Reading a minibinder interface on Mini-ribonuclease 3

A glutamate on a helix of Mini-ribonuclease 3, from a Clostridiaceae bacterium, faces a cluster of positive side chains in our starting design, a helical minibinder of 94 residues. All structures here are computer models, and all outcomes are predicted from them rather than measured.

Target sequence: MVKTLDLPISTLAYIGDAVYELQIRLSLLKSCPAKAGPLHSEVIKLVNAEAQAEALQLVLPFLTESESQIVKRAANQSVPSARNVDPADYRQATAFEALIGYLYLEEDFERLFDILSKANPDIEFNGSGTI

Starting binder sequence: SSLEKEFERRMKKLRAMIAKIRKIPIPKPQDNIVLSKKYRLMELAIEKGNEKLAEKAYRRMVRVKPELKGEFKELFEYAKKLVKLRKRIAKANQ

Predicted starting complex, target first:
């Protein structure tokens, strides 16, 4: 079995994308109820590449060695030239998603929610152990 | 050093400017969450001595809430002074 830390960045980010969007959707339900369409519009503002790149910047000072390895590996990934997004934002968003995916797959939910909260100081998440 | 004490004093004023802007009511509460990341990005830009990043944060703030462009411009102009001061401190410490 490949250790979680050794999984490809794209695999970690693939998982992290789903985990992060779920957590943001759950958090916004408390303050932006109503229909799924309007909820989706507000969620997109928080999970787009720009927002995720900004989230990574806020958590960088708190990363462990293993977490820092994930971010460094993601920074070395090539960015598809056809994307309609700032390449720096894309790289940082991928790194952030990979970090989230890593913590989720390690089942370190206390750390996962700590990182979510540091990334989004103005959002209340469900807290550790409720996943 | 005296430059570092001046920097900290001006950072307190910057944070007070942000706090004042946060008190302005806006129709969509989630926009405050989006803006909060931009304010933190501007603070990071100042700490790194990175004027381009501060300008990026400013432009992103205006995009989110054009009605507050005046308030964001005042914040950005003050942030640029702090970026210059941060650079002076970094050079003095070399």
């Amino acid at each position: 079995m490949v250790k979680t830390l050794d999984l490809p960045i794209s695999t970690l980010a693939y998982i992290g994308d789903a985990v992060y969007e779920l957590q943001i959707r759950l958090s916004l339900l408390k303050s932006c109820p109503a229909k799924a369409g309007p909820l989706h519009s507000e969620v997109i503002k928080l999970v787009n590449a720009e927002a995720q790149a900004e989230a990574l910047q806020l958590v960088l000072p708190f990363l462990t060695e293993s977490e820092s390895q994930i971010v460094k590996r993601a920074a070395n990934q090539s960015v598809p030239s056809a994307r309609n997004v700032d390449p720096a934002d894309y790289r940082q968003a991928t790194a952030f998603e990979a970090l989230i995916g890593y913590l989720y797959l390690e089942e370190d939910f206390e750390r996962l929610f700590d990182i979510l909260s540091k990334a989004n100081p103005d959002i209340e998440f469900n807290g550790s152990g409720t996943i | 050093s005296s430059l570092e004490k001046e920097f900290e004093r001006r950072m307190k004023k910057l944070r007070a400017m942000i706090a004042k802007i946060r008190k302005i009511p806006i129709p969509k509460p989630q926009d405050n969450i989006v803006l909060s990341k931009k304010y933190r990005l501007m603070e990071l830009a100042i700490e790194k001595g990175n004027e381009k990043l501060a300008e990026k944060a400013y432009r992103r703030m205006v995009r989110v809430k054009p009605e507050l462009k005046g308030e964001f411009k005042e914040l950005f102009e003050y942030a640029k002074k702090l970026v210059k001061l941060r650079k002076r401190i970094a050079k003095a410490n070399q």

That glutamate is the target's Glu50, which forms an acidic patch with Glu54, Asp86 and Asp89. The target also offers Leu46, Leu58 and Ile123 for packing, and further charges at Glu42, Lys45 and Asp122. The binder lays helix 2 across this surface, with helices 1 and 3 adding contacts. Each candidate is compared with the parent, meaning the best design so far.

1. Leu41Arg, in binder helix 2, is predicted to bind far worse. The leucine rests against target Glu54, whereas the arginine variant cannot be placed reliably on the target. A positive charge beside a glutamate looks attractive, but this position may need a compact, nonpolar side chain instead. Leu41 stays.

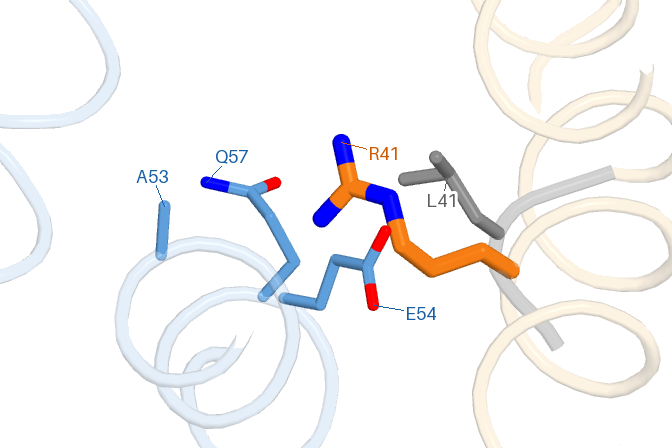
Binder mutation Leu41Arg near target Ala53, Glu54 and Gln57, with the old side chain gray, the new one orange and target residues blue. Only one of the repeated predictions is pictured each time, with dashes for its possible hydrogen bonds; the description keeps to bonds found in a majority of the models.

2. Ile33Met, also in helix 2, leaves predicted affinity about the same. Isoleucine lies against target Leu46 and Ile123, and methionine keeps both while reaching target Leu28. Elsewhere, binder Lys56 loses its salt bridge to target Asp86. Either hydrophobic side chain seems to suit this patch, and the parent is retained.

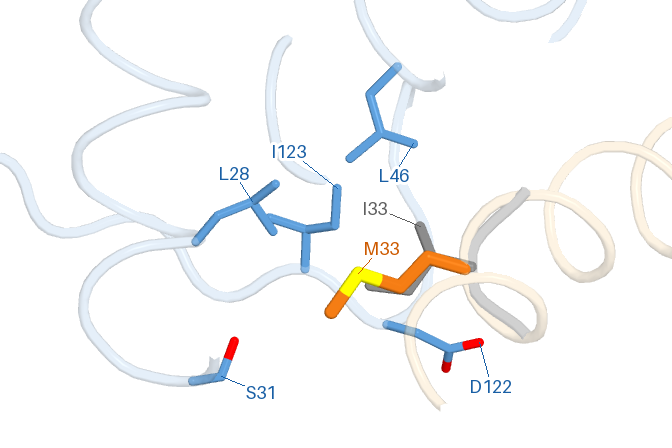
Ile33Met with target Leu28, Ser31, Leu46, Asp122 and Ile123.

3. Arg60His, in helix 3, is strongly disfavored by the calculation. The arginine lies along target Glu50 and forms salt bridges with Glu50, Glu54 and Asp89. With histidine, no dependable binding arrangement emerges. Being shorter and mostly neutral, it probably cannot span these carboxylates, and the mutation is dropped.

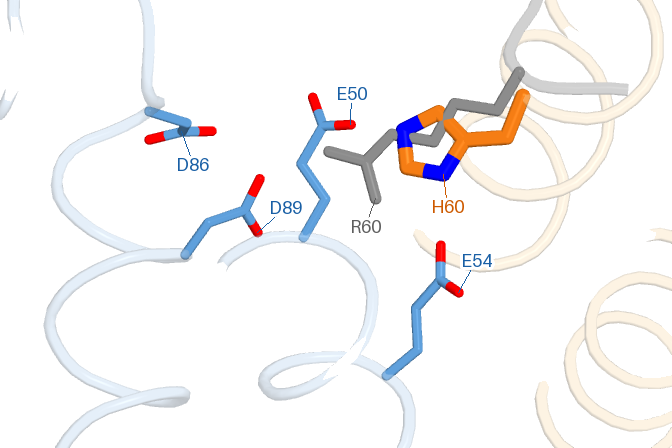
Arg60His with target Glu50, Glu54, Asp86 and Asp89.

4. Arg63His, a turn further along helix 3, underperforms in silico. The parent's arginine pairs with target Glu50, while the variant's position on the target is uncertain. Loss of that charge pair is a plausible cause, and Arg63 remains.

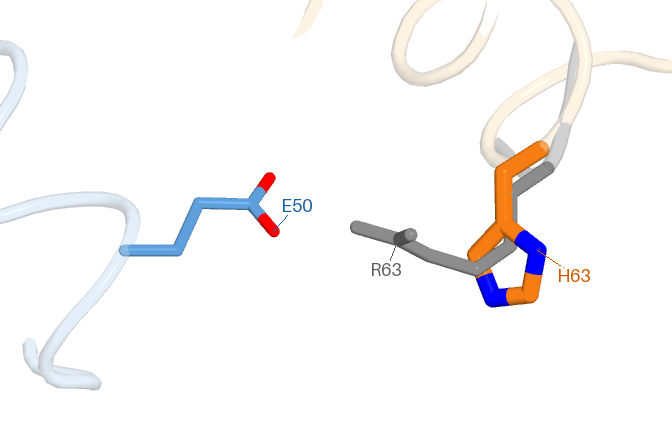
Arg63His beside target Glu50.

5. With Arg22His in helix 1 and Val34Met in helix 2, the modelled interaction gets weaker. Histidine gives up the arginine's salt bridge to target Asp122 and finds no stable partner, while methionine leans on target Lys45 as valine did. The missing bridge is the likelier explanation, but the effects cannot be separated. Neither mutation is kept.

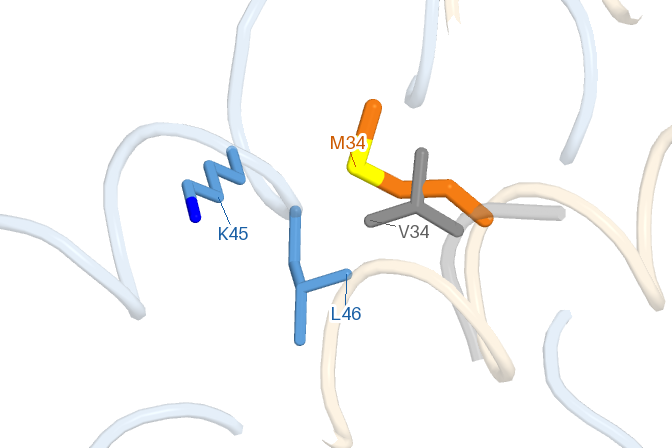
Val34Met with target Lys45 and Leu46.

6. Arg63Tyr sharply decreases predicted affinity. Where arginine bridges to target Glu50, tyrosine yields no trustworthy model of the complex. Taken with the histidine result, this suggests that a ring capable of hydrogen bonding is no substitute for a long, positive side chain here. The parent stands.

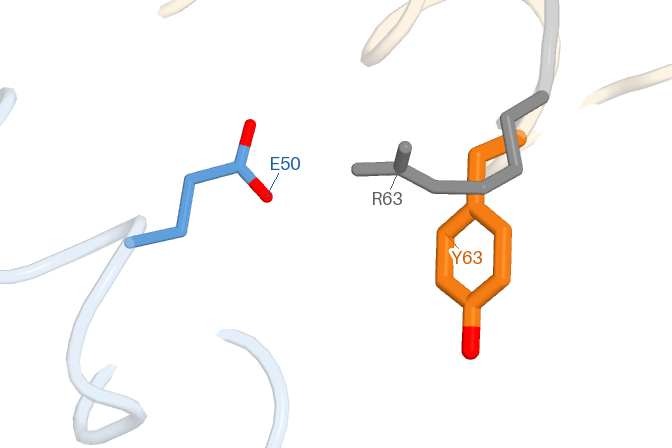
Arg63Tyr beside target Glu50.

7. Lys28Tyr, in the loop before helix 2, performs much like the parent in silico. The lysine sits near the like charge of target Lys45, and tyrosine makes no lasting contact. Meanwhile, binder Lys37 gains a hydrogen bond to the backbone of target Ala119, and binder Ile33 leaves target Leu46. These shifts may offset one another, and the mutation is not adopted.

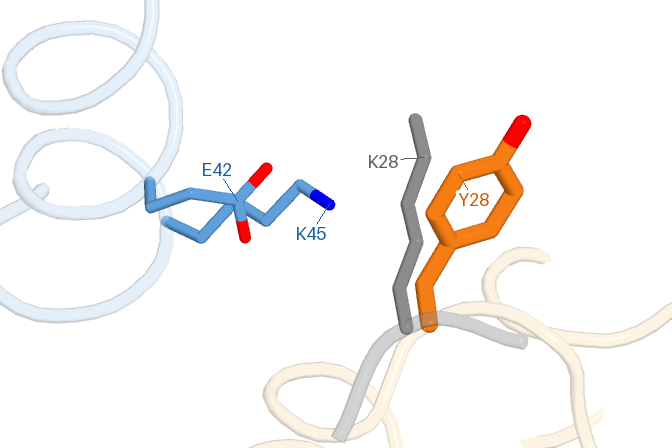
Lys28Tyr with target Glu42 and Lys45.

8. Asp31Asn, early in helix 2, is neither favored nor disfavored by the calculation. Aspartate forms a salt bridge with target Lys45 but also lies near the negative target Glu42. Neutral asparagine only grazes Lys45. Removing an attraction and a repulsion together may amount to little, and Asp31 stays.

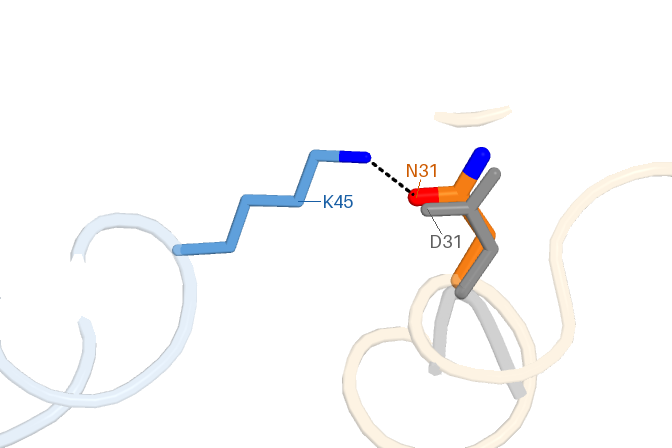
Asp31Asn beside target Lys45.

9. With Arg60Tyr, the modelled interaction gets much weaker. The arginine's network with target Glu50, Glu54 and Asp89 gives way to a complex too uncertain to interpret. Tyrosine reaches further than histidine yet also fares badly, which points to a need for positive charge. Arg60 is retained.

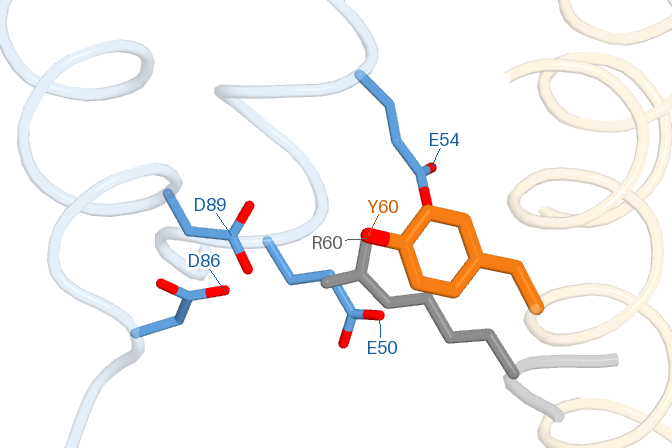
Arg60Tyr with target Glu50, Glu54, Asp86 and Asp89.

10. Leu44Val, late in helix 2, is predicted to bind better. Leucine presses against target Gln57, which the smaller valine hardly reaches, and binder Lys38 also stops packing against target Glu54. These reduced contacts do not explain the gain. The candidate becomes the parent, carrying Val44 forward.

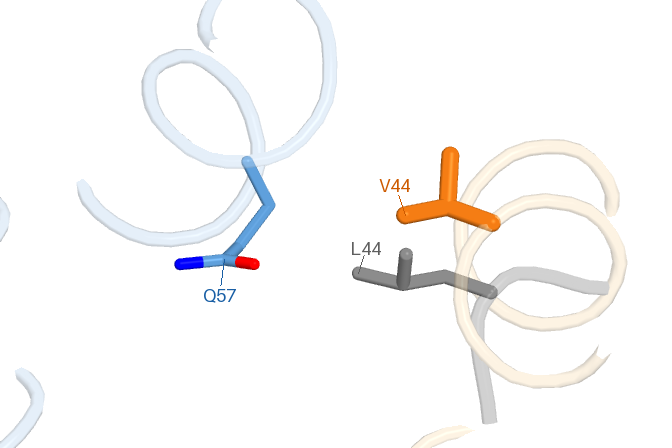
Leu44Val beside target Gln57.

11. Asn32Leu, in helix 2, decreases predicted affinity. Asparagine just brushes target Asp122, and leucine has no persistent partner, although binder Arg40 gains packing against target Pro121. The contacts offer no clear cause; perhaps a polar residue suits this edge of the interface better. The mutation is discarded.

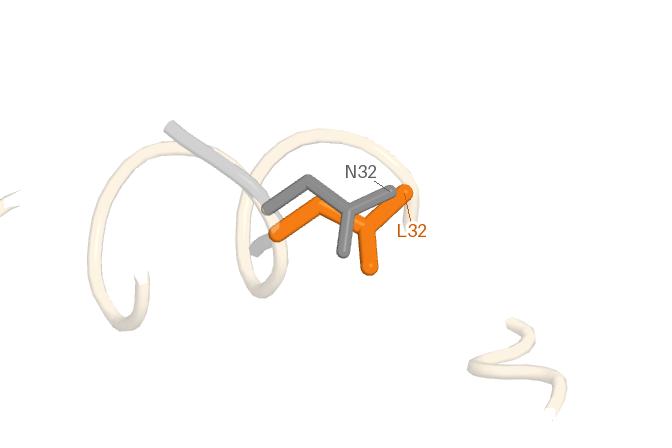
Asn32Leu, with no target residue close enough to be drawn.

12. Gln30Val and Val34Arg, on neighboring turns of helix 2, together outperform the parent by a wide margin in silico. Gln30 packs against target Glu42 alone, whereas Val30 nestles against Glu42, Lys45 and Leu46. Val34 only skims target Lys45 and Leu46 in this parent, while Arg34 lies against Lys45 despite their like charges. Binder Lys37 gains a hydrogen bond to the backbone of target Ala51 and packing against target Ala55, and binder Lys38 again rests on target Glu54. Salt bridges are lost from binder Asp31 to target Lys45 and from binder Lys38 to target Glu50. Closer packing may outweigh those losses, though neither mutation can be credited alone. Both enter the new parent.

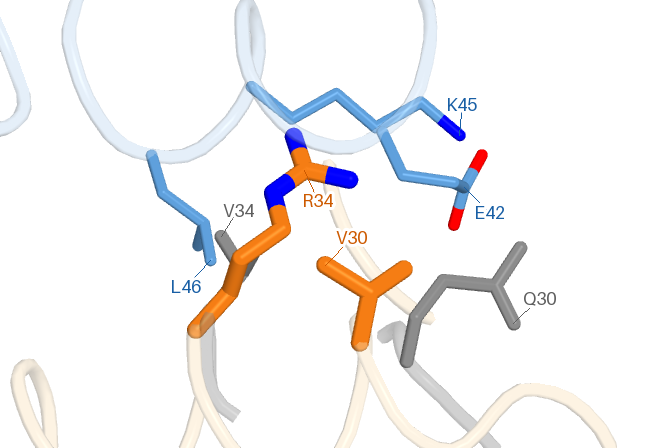
Gln30Val and Val34Arg with target Glu42, Lys45 and Leu46.

13. Ser36Gly, in the middle of helix 2, increases predicted affinity. Serine sits against target Asp122 and hydrogen bonds to it, while glycine makes only glancing contact with target Pro121 and Asp122. Glycine usually costs helix stability, so the result is surprising. Removing the side chain might give this target loop room to settle, but the contacts do not establish that. Gly36 is carried forward.

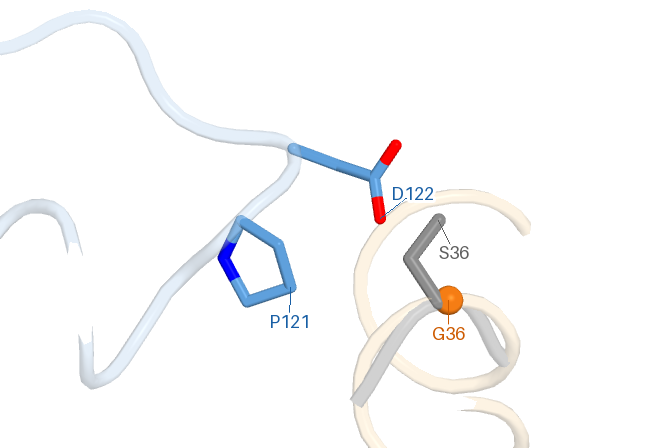
Ser36Gly with target Pro121 and Asp122.

14. Arg9Glu, in helix 1, leaves the modelled interaction essentially as strong as before. Neither side chain engages the target steadily, which probably explains why reversing the charge is tolerated. Binder Arg34 is no longer close to the charge of target Lys45, and binder Lys37 loses its packing against target Glu54. The parent is unchanged.

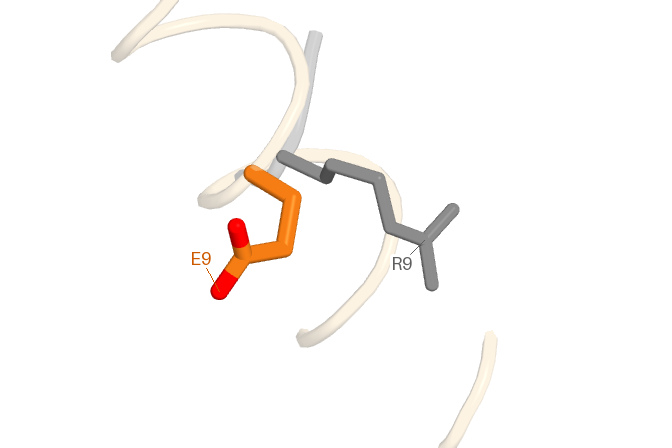
Arg9Glu, with no target residue near enough to be shown.

15. Lys38Glu, in helix 2, is heavily disfavored by the calculation. Lysine both lies against target Glu54 and forms a salt bridge with it, whereas the glutamate variant finds no convincing fit. Unlike the previous charge reversal, this one faces the acidic patch and presumably turns attraction into repulsion. Lys38 stays.

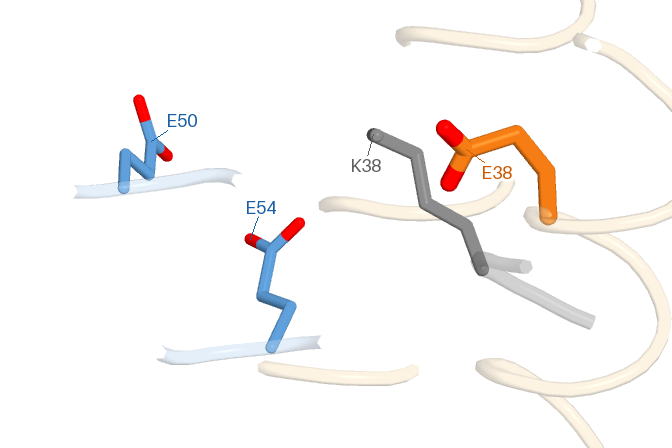
Lys38Glu with target Glu50 and Glu54.

16. The candidate combining Arg22Lys in helix 1 with Lys37Leu in helix 2 is predicted to bind far worse. Lys22 keeps the positive charge but loses the bridge to target Asp122. Leu37 touches target Ala51, but lacks the lysine's hydrogen bond to that residue's backbone and its packing against target Glu54 and Ala55. Binder Lys38 regains its bridge to target Glu50, while binder Leu41 parts from target Leu58. Either mutation could be responsible, and neither is kept.

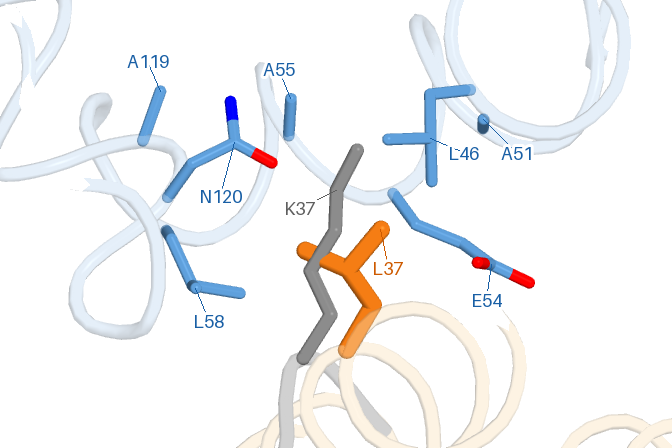
Lys37Leu with target Leu46, Ala51, Glu54, Ala55, Leu58, Ala119 and Asn120.

The best design overall is candidate 13, which carries Gln30Val, Val34Arg, Ser36Gly and Leu44Val. It is predicted to bind far better than the start, and its interface is modelled with confidence.

Final binder sequence: SSLEKEFERRMKKLRAMIAKIRKIPIPKPVDNIRLGKKYRLMEVAIEKGNEKLAEKAYRRMVRVKPELKGEFKELFEYAKKLVKLRKRIAKANQ

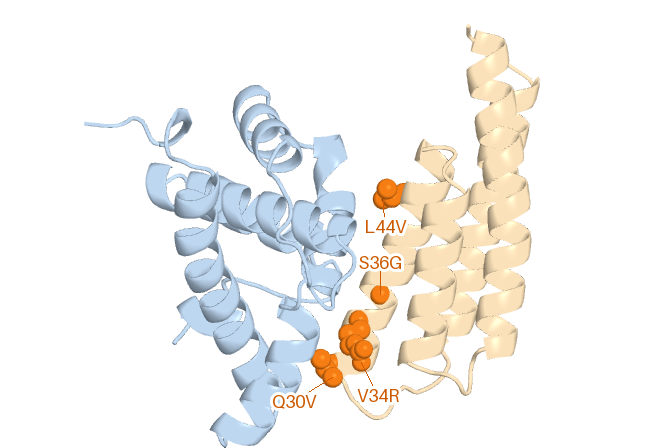
The whole final complex, with the target pale blue, the binder pale orange and side chains that differ from the start as orange spheres.

The predictions favor positive side chains facing the target's acidic patch: binder Arg60 among Glu50, Glu54 and Asp89, binder Arg63 at Glu50, and binder Lys38 at Glu54. They also favor nonpolar packing along helix 2, with Leu41 against target Glu54, Gln57 and Leu58, and isoleucine or methionine at position 33 against target Leu46 and Ile123. Smaller residues are preferred at binder positions 36 and 44, namely glycine and valine.

Other preferences rest on paired mutations and are less certain. The calculation favors binder Val30 together with Arg34 near target Lys45 and Leu46. It also supports keeping binder Arg22 for its reach to target Asp122, and binder Lys37 for its hydrogen bond to the target backbone at Ala51. The changes it most clearly advises against are histidine or tyrosine at binder positions 60 and 63, glutamate at 38, arginine at 41 and leucine at 32.